Mutating a minibinder against a bacterial VOC domain-containing protein

Target sequence: MASQTHHALDYVEIPVTDFAAAKAFYGNAFGWTFNDYGPGPSYVGIQGDGGEVGGFRLTDEVTAGGPLVLLYSADLDASAQAVRDAGGTVTQGPYEFPGGRRFHFHDPAGNELGVWSAR

Starting binder sequence: MKLLRVVIRPDPEDPTRWDAVFVWRDEEGREIEPVPKGFKSSEDAVRRAEFFLEFIGEAGNVPIVVLN

Modelled complex:
Amino acid sequence: MASQTHHALDYVEIPVTDFAAAKAFYGNAFGWTFNDYGPGPSYVGIQGDGGEVGGFRLTDEVTAGGPLVLLYSADLDASAQAVRDAGGTVTQGPYEFPGGRRFHFHDPAGNELGVWSAR
Amino acid sequence: MKLLRVVIRPDPEDPTRWDAVFVWRDEEGREIEPVPKGFKSSEDAVRRAEFFLEFIGEAGNVPIVVLN
Repeated sequence: MASQTHHALDYVEIPVTDFAAAKAFYGNAFGWTFNDYGPGPSYVGIQGDGGEVGGFRLTDEVTAGGPLVLLYSADLDASAQAVRDAGGTVTQGPYEFPGGRRFHFHDPAGNELGVWSAR
Repeated sequence: MKLLRVVIRPDPEDPTRWDAVFVWRDEEGREIEPVPKGFKSSEDAVRRAEFFLEFIGEAGNVPIVVLN
């Protein structure tokens, strides 16, 4: 029955200013799926392979400078285009690093994230 | 809209996973039941339901029922 690993990275909350906009962006760009808990002031969970892996936290504004979350991609250039098509902004790269390539982007709320690929 | 109860139950499509059924009722008496899915245990689903109840200010006011 134990589903948690002591001190593992367990859950990521992404501050957002609009739940519908956030779900649309991450769903369209990366195929993320979500749990909705109800109408009104609601919480949105992010579904993953082992249960919920994160959630959206509603806030009036997003503050720069938090930890950088990096998503994996099998096709980095397609992912960069998907980010643009979904309404995000590619802010750095794609560029090379030891281990592959990566780019950074801002989501519509202003969070900075990255995506990396071995190729 | 008023949250009446949360029902924690095994996912009928995947018995290794659990659902959390959030039963809401509107002013006309109609019920809607969003179903957060994919929890790896009933305890995980209960923790998420309790977190949500705290988030909306209803901790201790809404029953959470666990079915086997």

All structures here are computer models of the binder with its target, and every outcome is predicted from them rather than measured.

The first mutant carries P34Y, and computed binding goes up. In the binder's third strand, Pro34 rests against only Tyr37 of the target. The tyrosine lies along the target loop formed by Asp36, Tyr37, Gly38 and Pro39, although binder Ile32 loses its contact with Pro39. A broad ring probably suits this stretch because the glycine leaves the backbone exposed and the proline offers a nonpolar surface. This mutant becomes the template, the design on which further mutations are made.

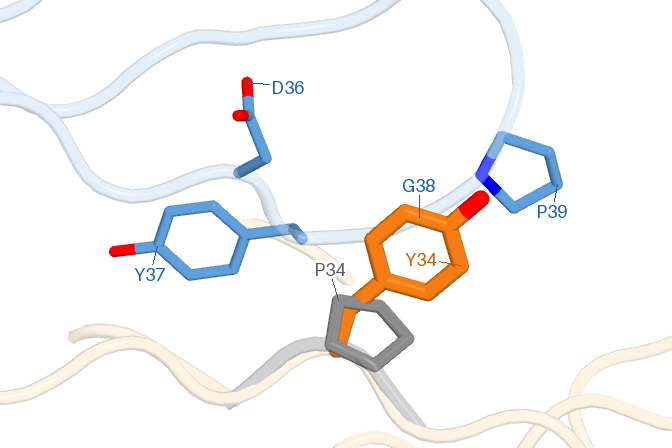
P34Y beside target Asp36, Tyr37, Gly38 and Pro39, with the old side chain in gray, the new one in orange and the target's residues in blue. Throughout, dashed lines are the polar contacts of just the one model drawn; the text follows the consensus of the predictions, so the two can differ.

With F52Y, in the binder's helix, predicted affinity is essentially unchanged. The ring keeps its contact with target Tyr37, adds one with Tyr43 and hydrogen bonds to Ser42. Elsewhere, binder Asp44 gains a hydrogen bond to target Gln4. Such bonds may only replace those that the same groups made with water. The template stays as it is.

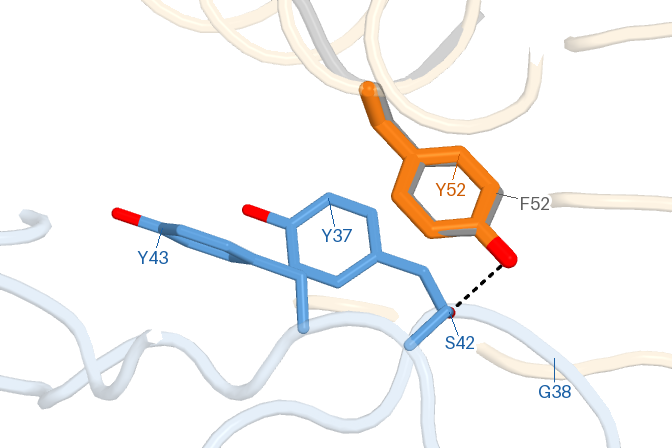
F52Y with target Tyr37, Gly38, Ser42 and Tyr43.

The mutation Y34D is predicted to diminish binding sharply. Where the tyrosine covers the target loop from Asp36 to Pro39, the short aspartate only grazes it, and binder Trp24 loses its hydrogen bond to the backbone of target Tyr37. The likely cause is the loss of ring surface, perhaps compounded by a negative charge near target Asp36. Tyr34 is retained.

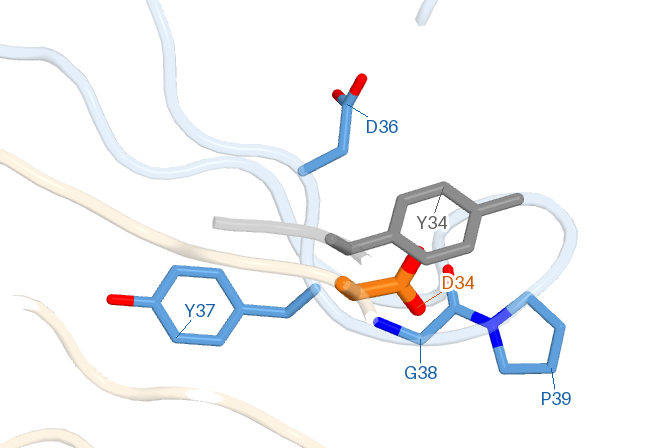
Y34D next to target Asp36, Tyr37, Gly38 and Pro39.

When F22W and F39L are made together, computed binding goes down steeply. Position 22, in the binder's second strand, still touches target Tyr37, and position 39, in a loop, still touches target Glu52. The losses appear in the binder's helix, where Phe51 leaves target Tyr43 and Phe55 leaves target Ser42. The bulkier tryptophan may displace the helix, or the leucine may support the interface less well, but this pair cannot separate the two effects. Neither mutation is kept.

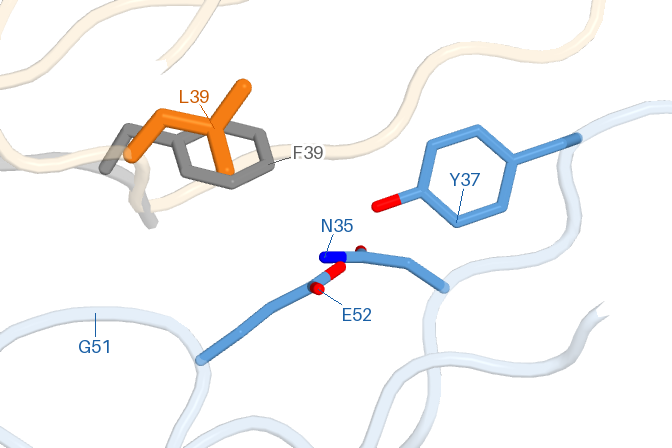
F39L, with target Asn35, Tyr37, Gly51 and Glu52.

The combination of F22L, D44E and F52Y is expected to enhance affinity. Leu22 and Tyr52 both touch target Tyr37, as the phenylalanines did. In the helix, Asp44 only brushes target Gly50 and Gly51, whereas the longer glutamate settles against Gly51 and hydrogen bonds to the backbone of Glu52. Binder Arg17 also gains a hydrogen bond to the backbone of target Gly48. Since F52Y alone made little difference, the glutamate's reach or the leucine's fit may be responsible, though neither is tested alone. All three mutations enter the template.

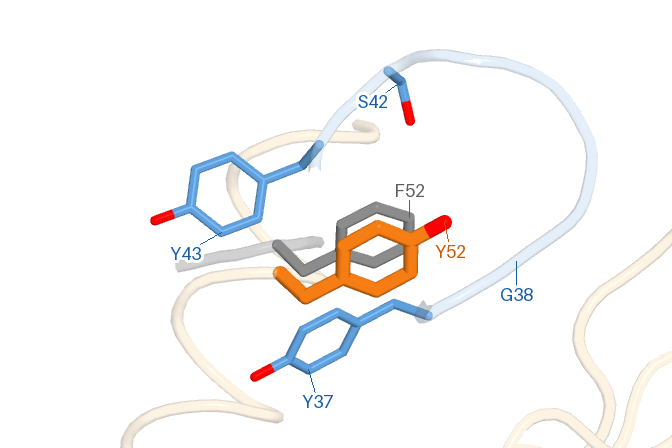
F52Y near target Tyr37, Gly38, Ser42 and Tyr43.

F55Y leaves computed binding about where it was. Either ring at this helix position lies against target Ser42 and Tyr43, and the added hydroxyl finds no hydrogen bond partner on the target. A new contact between binder Lys40 and target Gly51 brings no evident benefit, and the template keeps Phe55.

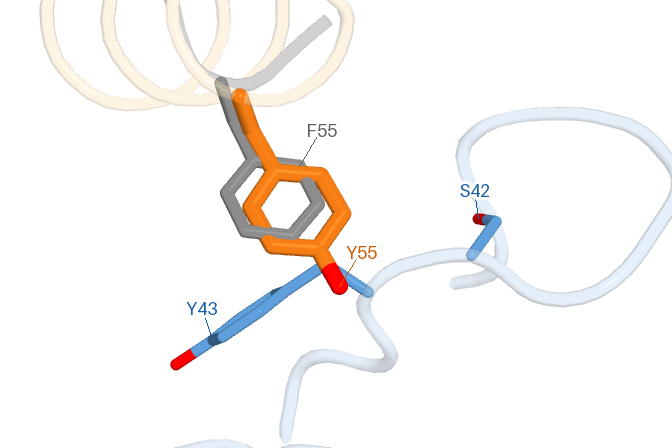
F55Y alongside target Ser42 and Tyr43.

Pairing R17L with R48Y makes predicted affinity decrease greatly. From a binder loop, Arg17 hydrogen bonds to the backbone of target Gly48 and Asp49; leucine cannot do so and makes no lasting contact. In the helix, Arg48 both touches and hydrogen bonds to target Tyr11, while its replacement touches Tyr11 and Glu52 without that bond. Binder Gly38 gains a backbone hydrogen bond with target Gly51, but binder Glu44 loses its hold on Gly51 and Glu52, and binder Arg47 its bond to Gln4. Removing positive charge near the acidic Asp49 and Glu52 plausibly adds to the cost. Both arginines stay.

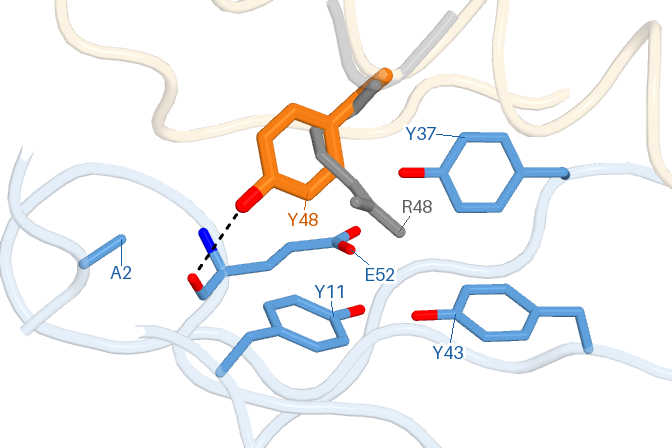
R48Y among target Ala2, Tyr11, Tyr37, Tyr43 and Glu52.

A mutant with F39L and R48K is expected to reduce affinity. Leu39 still touches target Glu52. Lys48 keeps the hydrogen bond to target Tyr11, shifts its packing to Tyr37 and Glu52, and forms a salt bridge with Glu52, while binder Lys40 picks up target Ala2. However, binder Arg17, Glu44 and Arg47 lose their links to target Gly48, Gly51 and Gln4, respectively. A new salt bridge therefore does not guarantee a better design, and the template is unchanged.

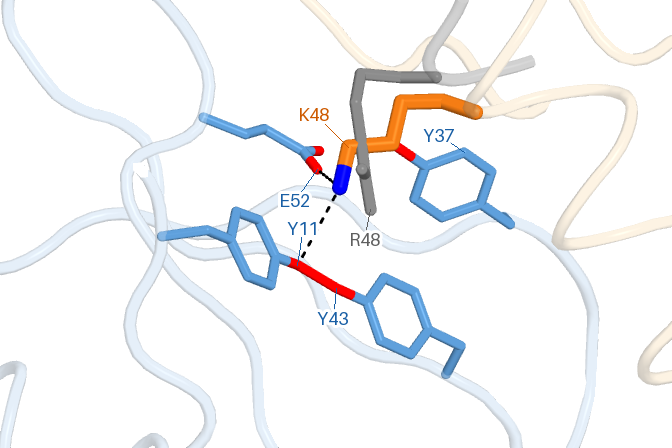
R48K with target Tyr11, Tyr37, Tyr43 and Glu52.

Y34F has no appreciable effect on predicted affinity. Phenylalanine covers the same target residues, Asp36 through Pro39, which suggests that the ring does the work here and the hydroxyl is dispensable. The template continues with tyrosine.

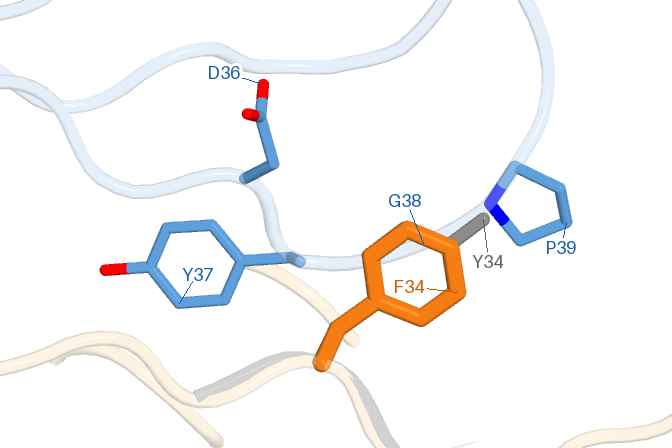
Y34F against target Asp36, Tyr37, Gly38 and Pro39.

Together, P36I and F39H are predicted to diminish binding severely. In the template, these binder loop positions supply a proline against target Asn35 and Tyr37 and a phenylalanine against target Glu52. The mutant cannot be placed reliably on the target, so there are no new contacts to interpret. Losing the proline's rigidity or making the ring more polar could each unsettle the loop. Both mutations are dropped.

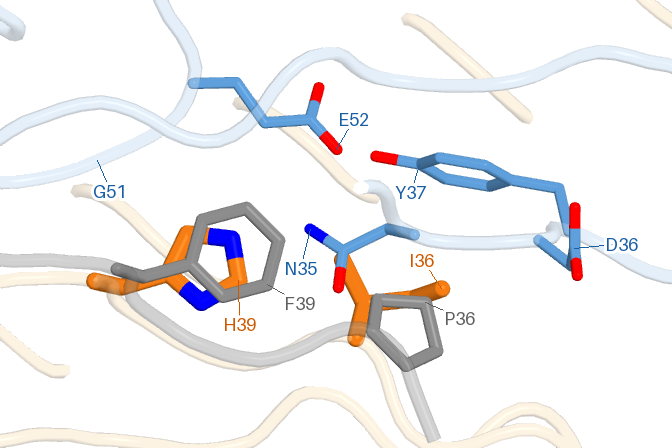
P36I and F39H, with target Asn35, Asp36, Tyr37, Gly51 and Glu52.

Computed binding goes down when Y34F is combined with F39L. Both positions keep their target partners, but binder Arg17 loses its bond to target Gly48 and binder Glu44 comes away from target Gly51. Because Y34F alone was neutral, F39L is the likely cause. The same two contacts vanished when F39L accompanied R48K, so the phenylalanine may help hold this part of the interface in position. The template does not change.

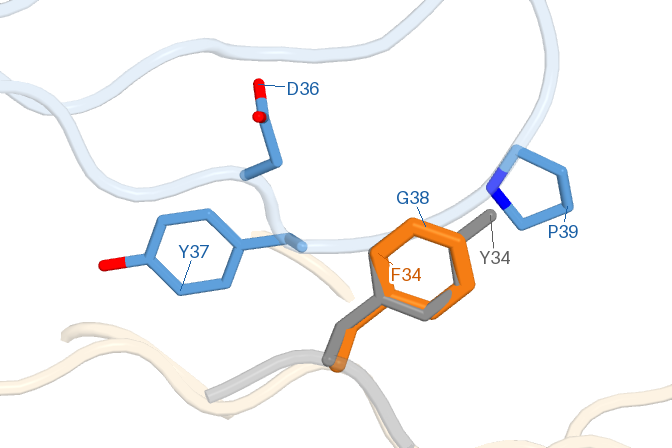
Y34F by target Asp36, Tyr37, Gly38 and Pro39.

For Y34H with R48K, predicted affinity decreases. The smaller, more polar histidine still meets target Tyr37, Gly38 and Pro39 but no longer Asp36. Lys48 now only skims target Tyr11, Tyr37 and Glu52, without arginine's hydrogen bond to Tyr11. Either change could be responsible, although lysine's different behavior in its two mutants suggests that it is a less dependable anchor than arginine. Neither is adopted.

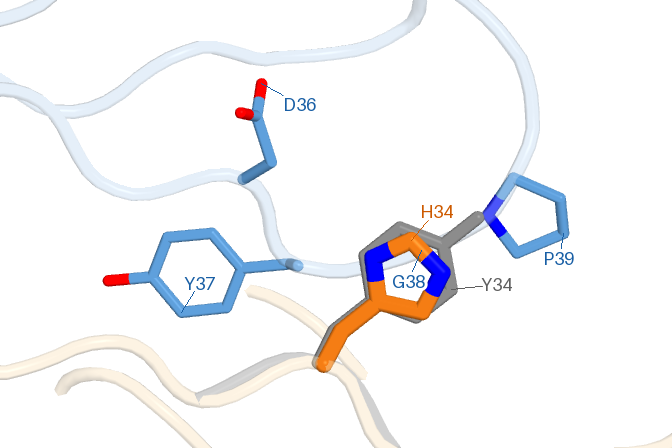
Y34H with target Asp36, Tyr37, Gly38 and Pro39.

Introducing R25E and F55L is predicted to boost binding. Position 25, in the binder's second strand, makes no stable contact with the target as arginine or glutamate, and Leu55 touches target Ser42 and Tyr43 just as the phenylalanine did. The contacts do not explain the gain, and it cannot be assigned to either mutation. Both are carried into the template.

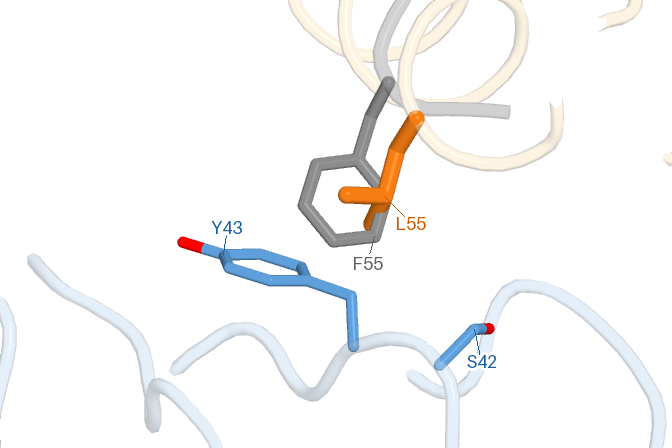
F55L beside target Ser42 and Tyr43.

The triple mutation F39V, E44K and L55V is expected to reduce affinity drastically. It alters binder Phe39 and Glu44, which both engage target Glu52, and Leu55, which meets target Ser42 and Tyr43. No trustworthy arrangement of the complex emerges. The valines may be too short to reach their partners, and lysine cannot accept a backbone hydrogen bond as glutamate can, but the individual effects are unknown. The template is retained.

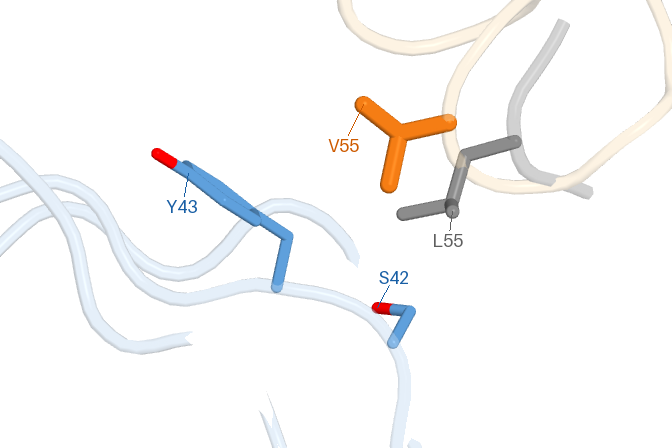
L55V near target Ser42 and Tyr43.

With A49S and E54D, computed binding holds roughly level. Neither of these helix positions has a persistent contact with the target before or after mutation, which probably explains why such modest changes are tolerated. They are not carried forward.

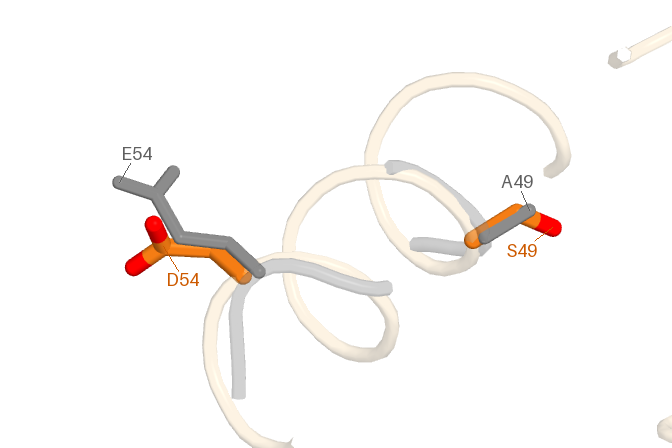
A49S and E54D, with no target residue close enough to be drawn.

Predicted affinity is much the same after R47N and E54D. Position 54 again stays clear of the target. The shorter Asn47 gives up the hydrogen bond that Arg47 makes to target Gln4, so this bond near the target's N-terminus appears to contribute little. The template stays in place.

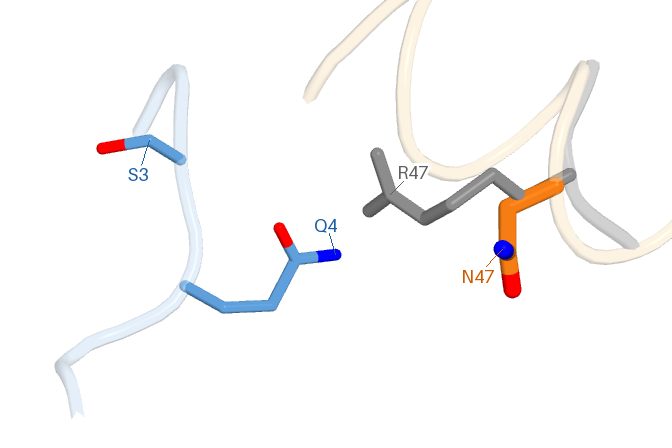
R47N with target Ser3 and Gln4.

The best design is the template that took in R25E and F55L, and it also carries F22L, P34Y, D44E and F52Y. Its predicted affinity is far higher than that of the starting binder, and its interface is modeled with confidence.

Final binder sequence: MKLLRVVIRPDPEDPTRWDAVLVWEDEEGREIEYVPKGFKSSEEAVRRAEFYLELIGEAGNVPIVVLN

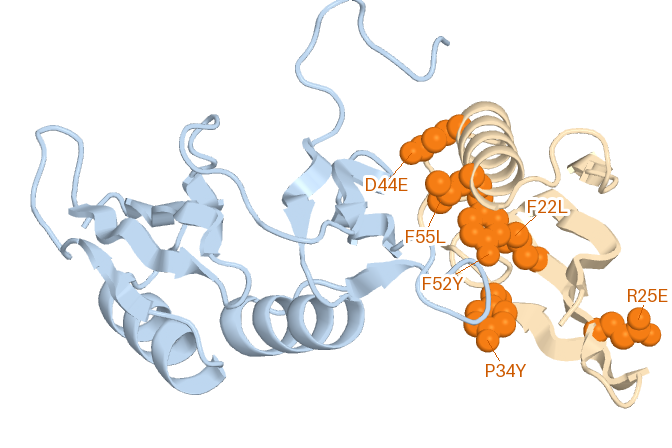
The whole final complex, with the target in pale blue, the binder in pale orange and the side chains that differ from the start as orange spheres.

For this target, the predictions favor broad, mostly nonpolar coverage of the loop from Asp36 to Pro39. The clearest preference is for tyrosine or phenylalanine at binder position 34. Around it, binder Leu22, Trp24, Pro36 and Tyr52 converge on target Tyr37, with Trp24 bonding to its backbone. In the binder's helix, Phe51 covers target Tyr43, and position 55 meets Ser42 and Tyr43 with leucine in the best design, though aromatic rings also fit.

Along the target's stretch from Gly48 to Glu52, the predictions favor phenylalanine at binder position 39 and long polar side chains around it. Binder Arg17 and Glu44 reach the target's backbone, while Arg48 bonds to target Tyr11 and Tyr43 and forms a salt bridge with Glu52 in the final model. Binder positions 47, 49 and 54 appear more tolerant. The changes to avoid are aspartate at position 34 and, most likely, a smaller side chain at 39. Tryptophan at 22, histidine at 34, lysine at 44, valine at 55 and replacements for Arg17, Pro36 or Arg48 also call for caution, although each lowers computed binding only as part of a combination, never having been tried alone.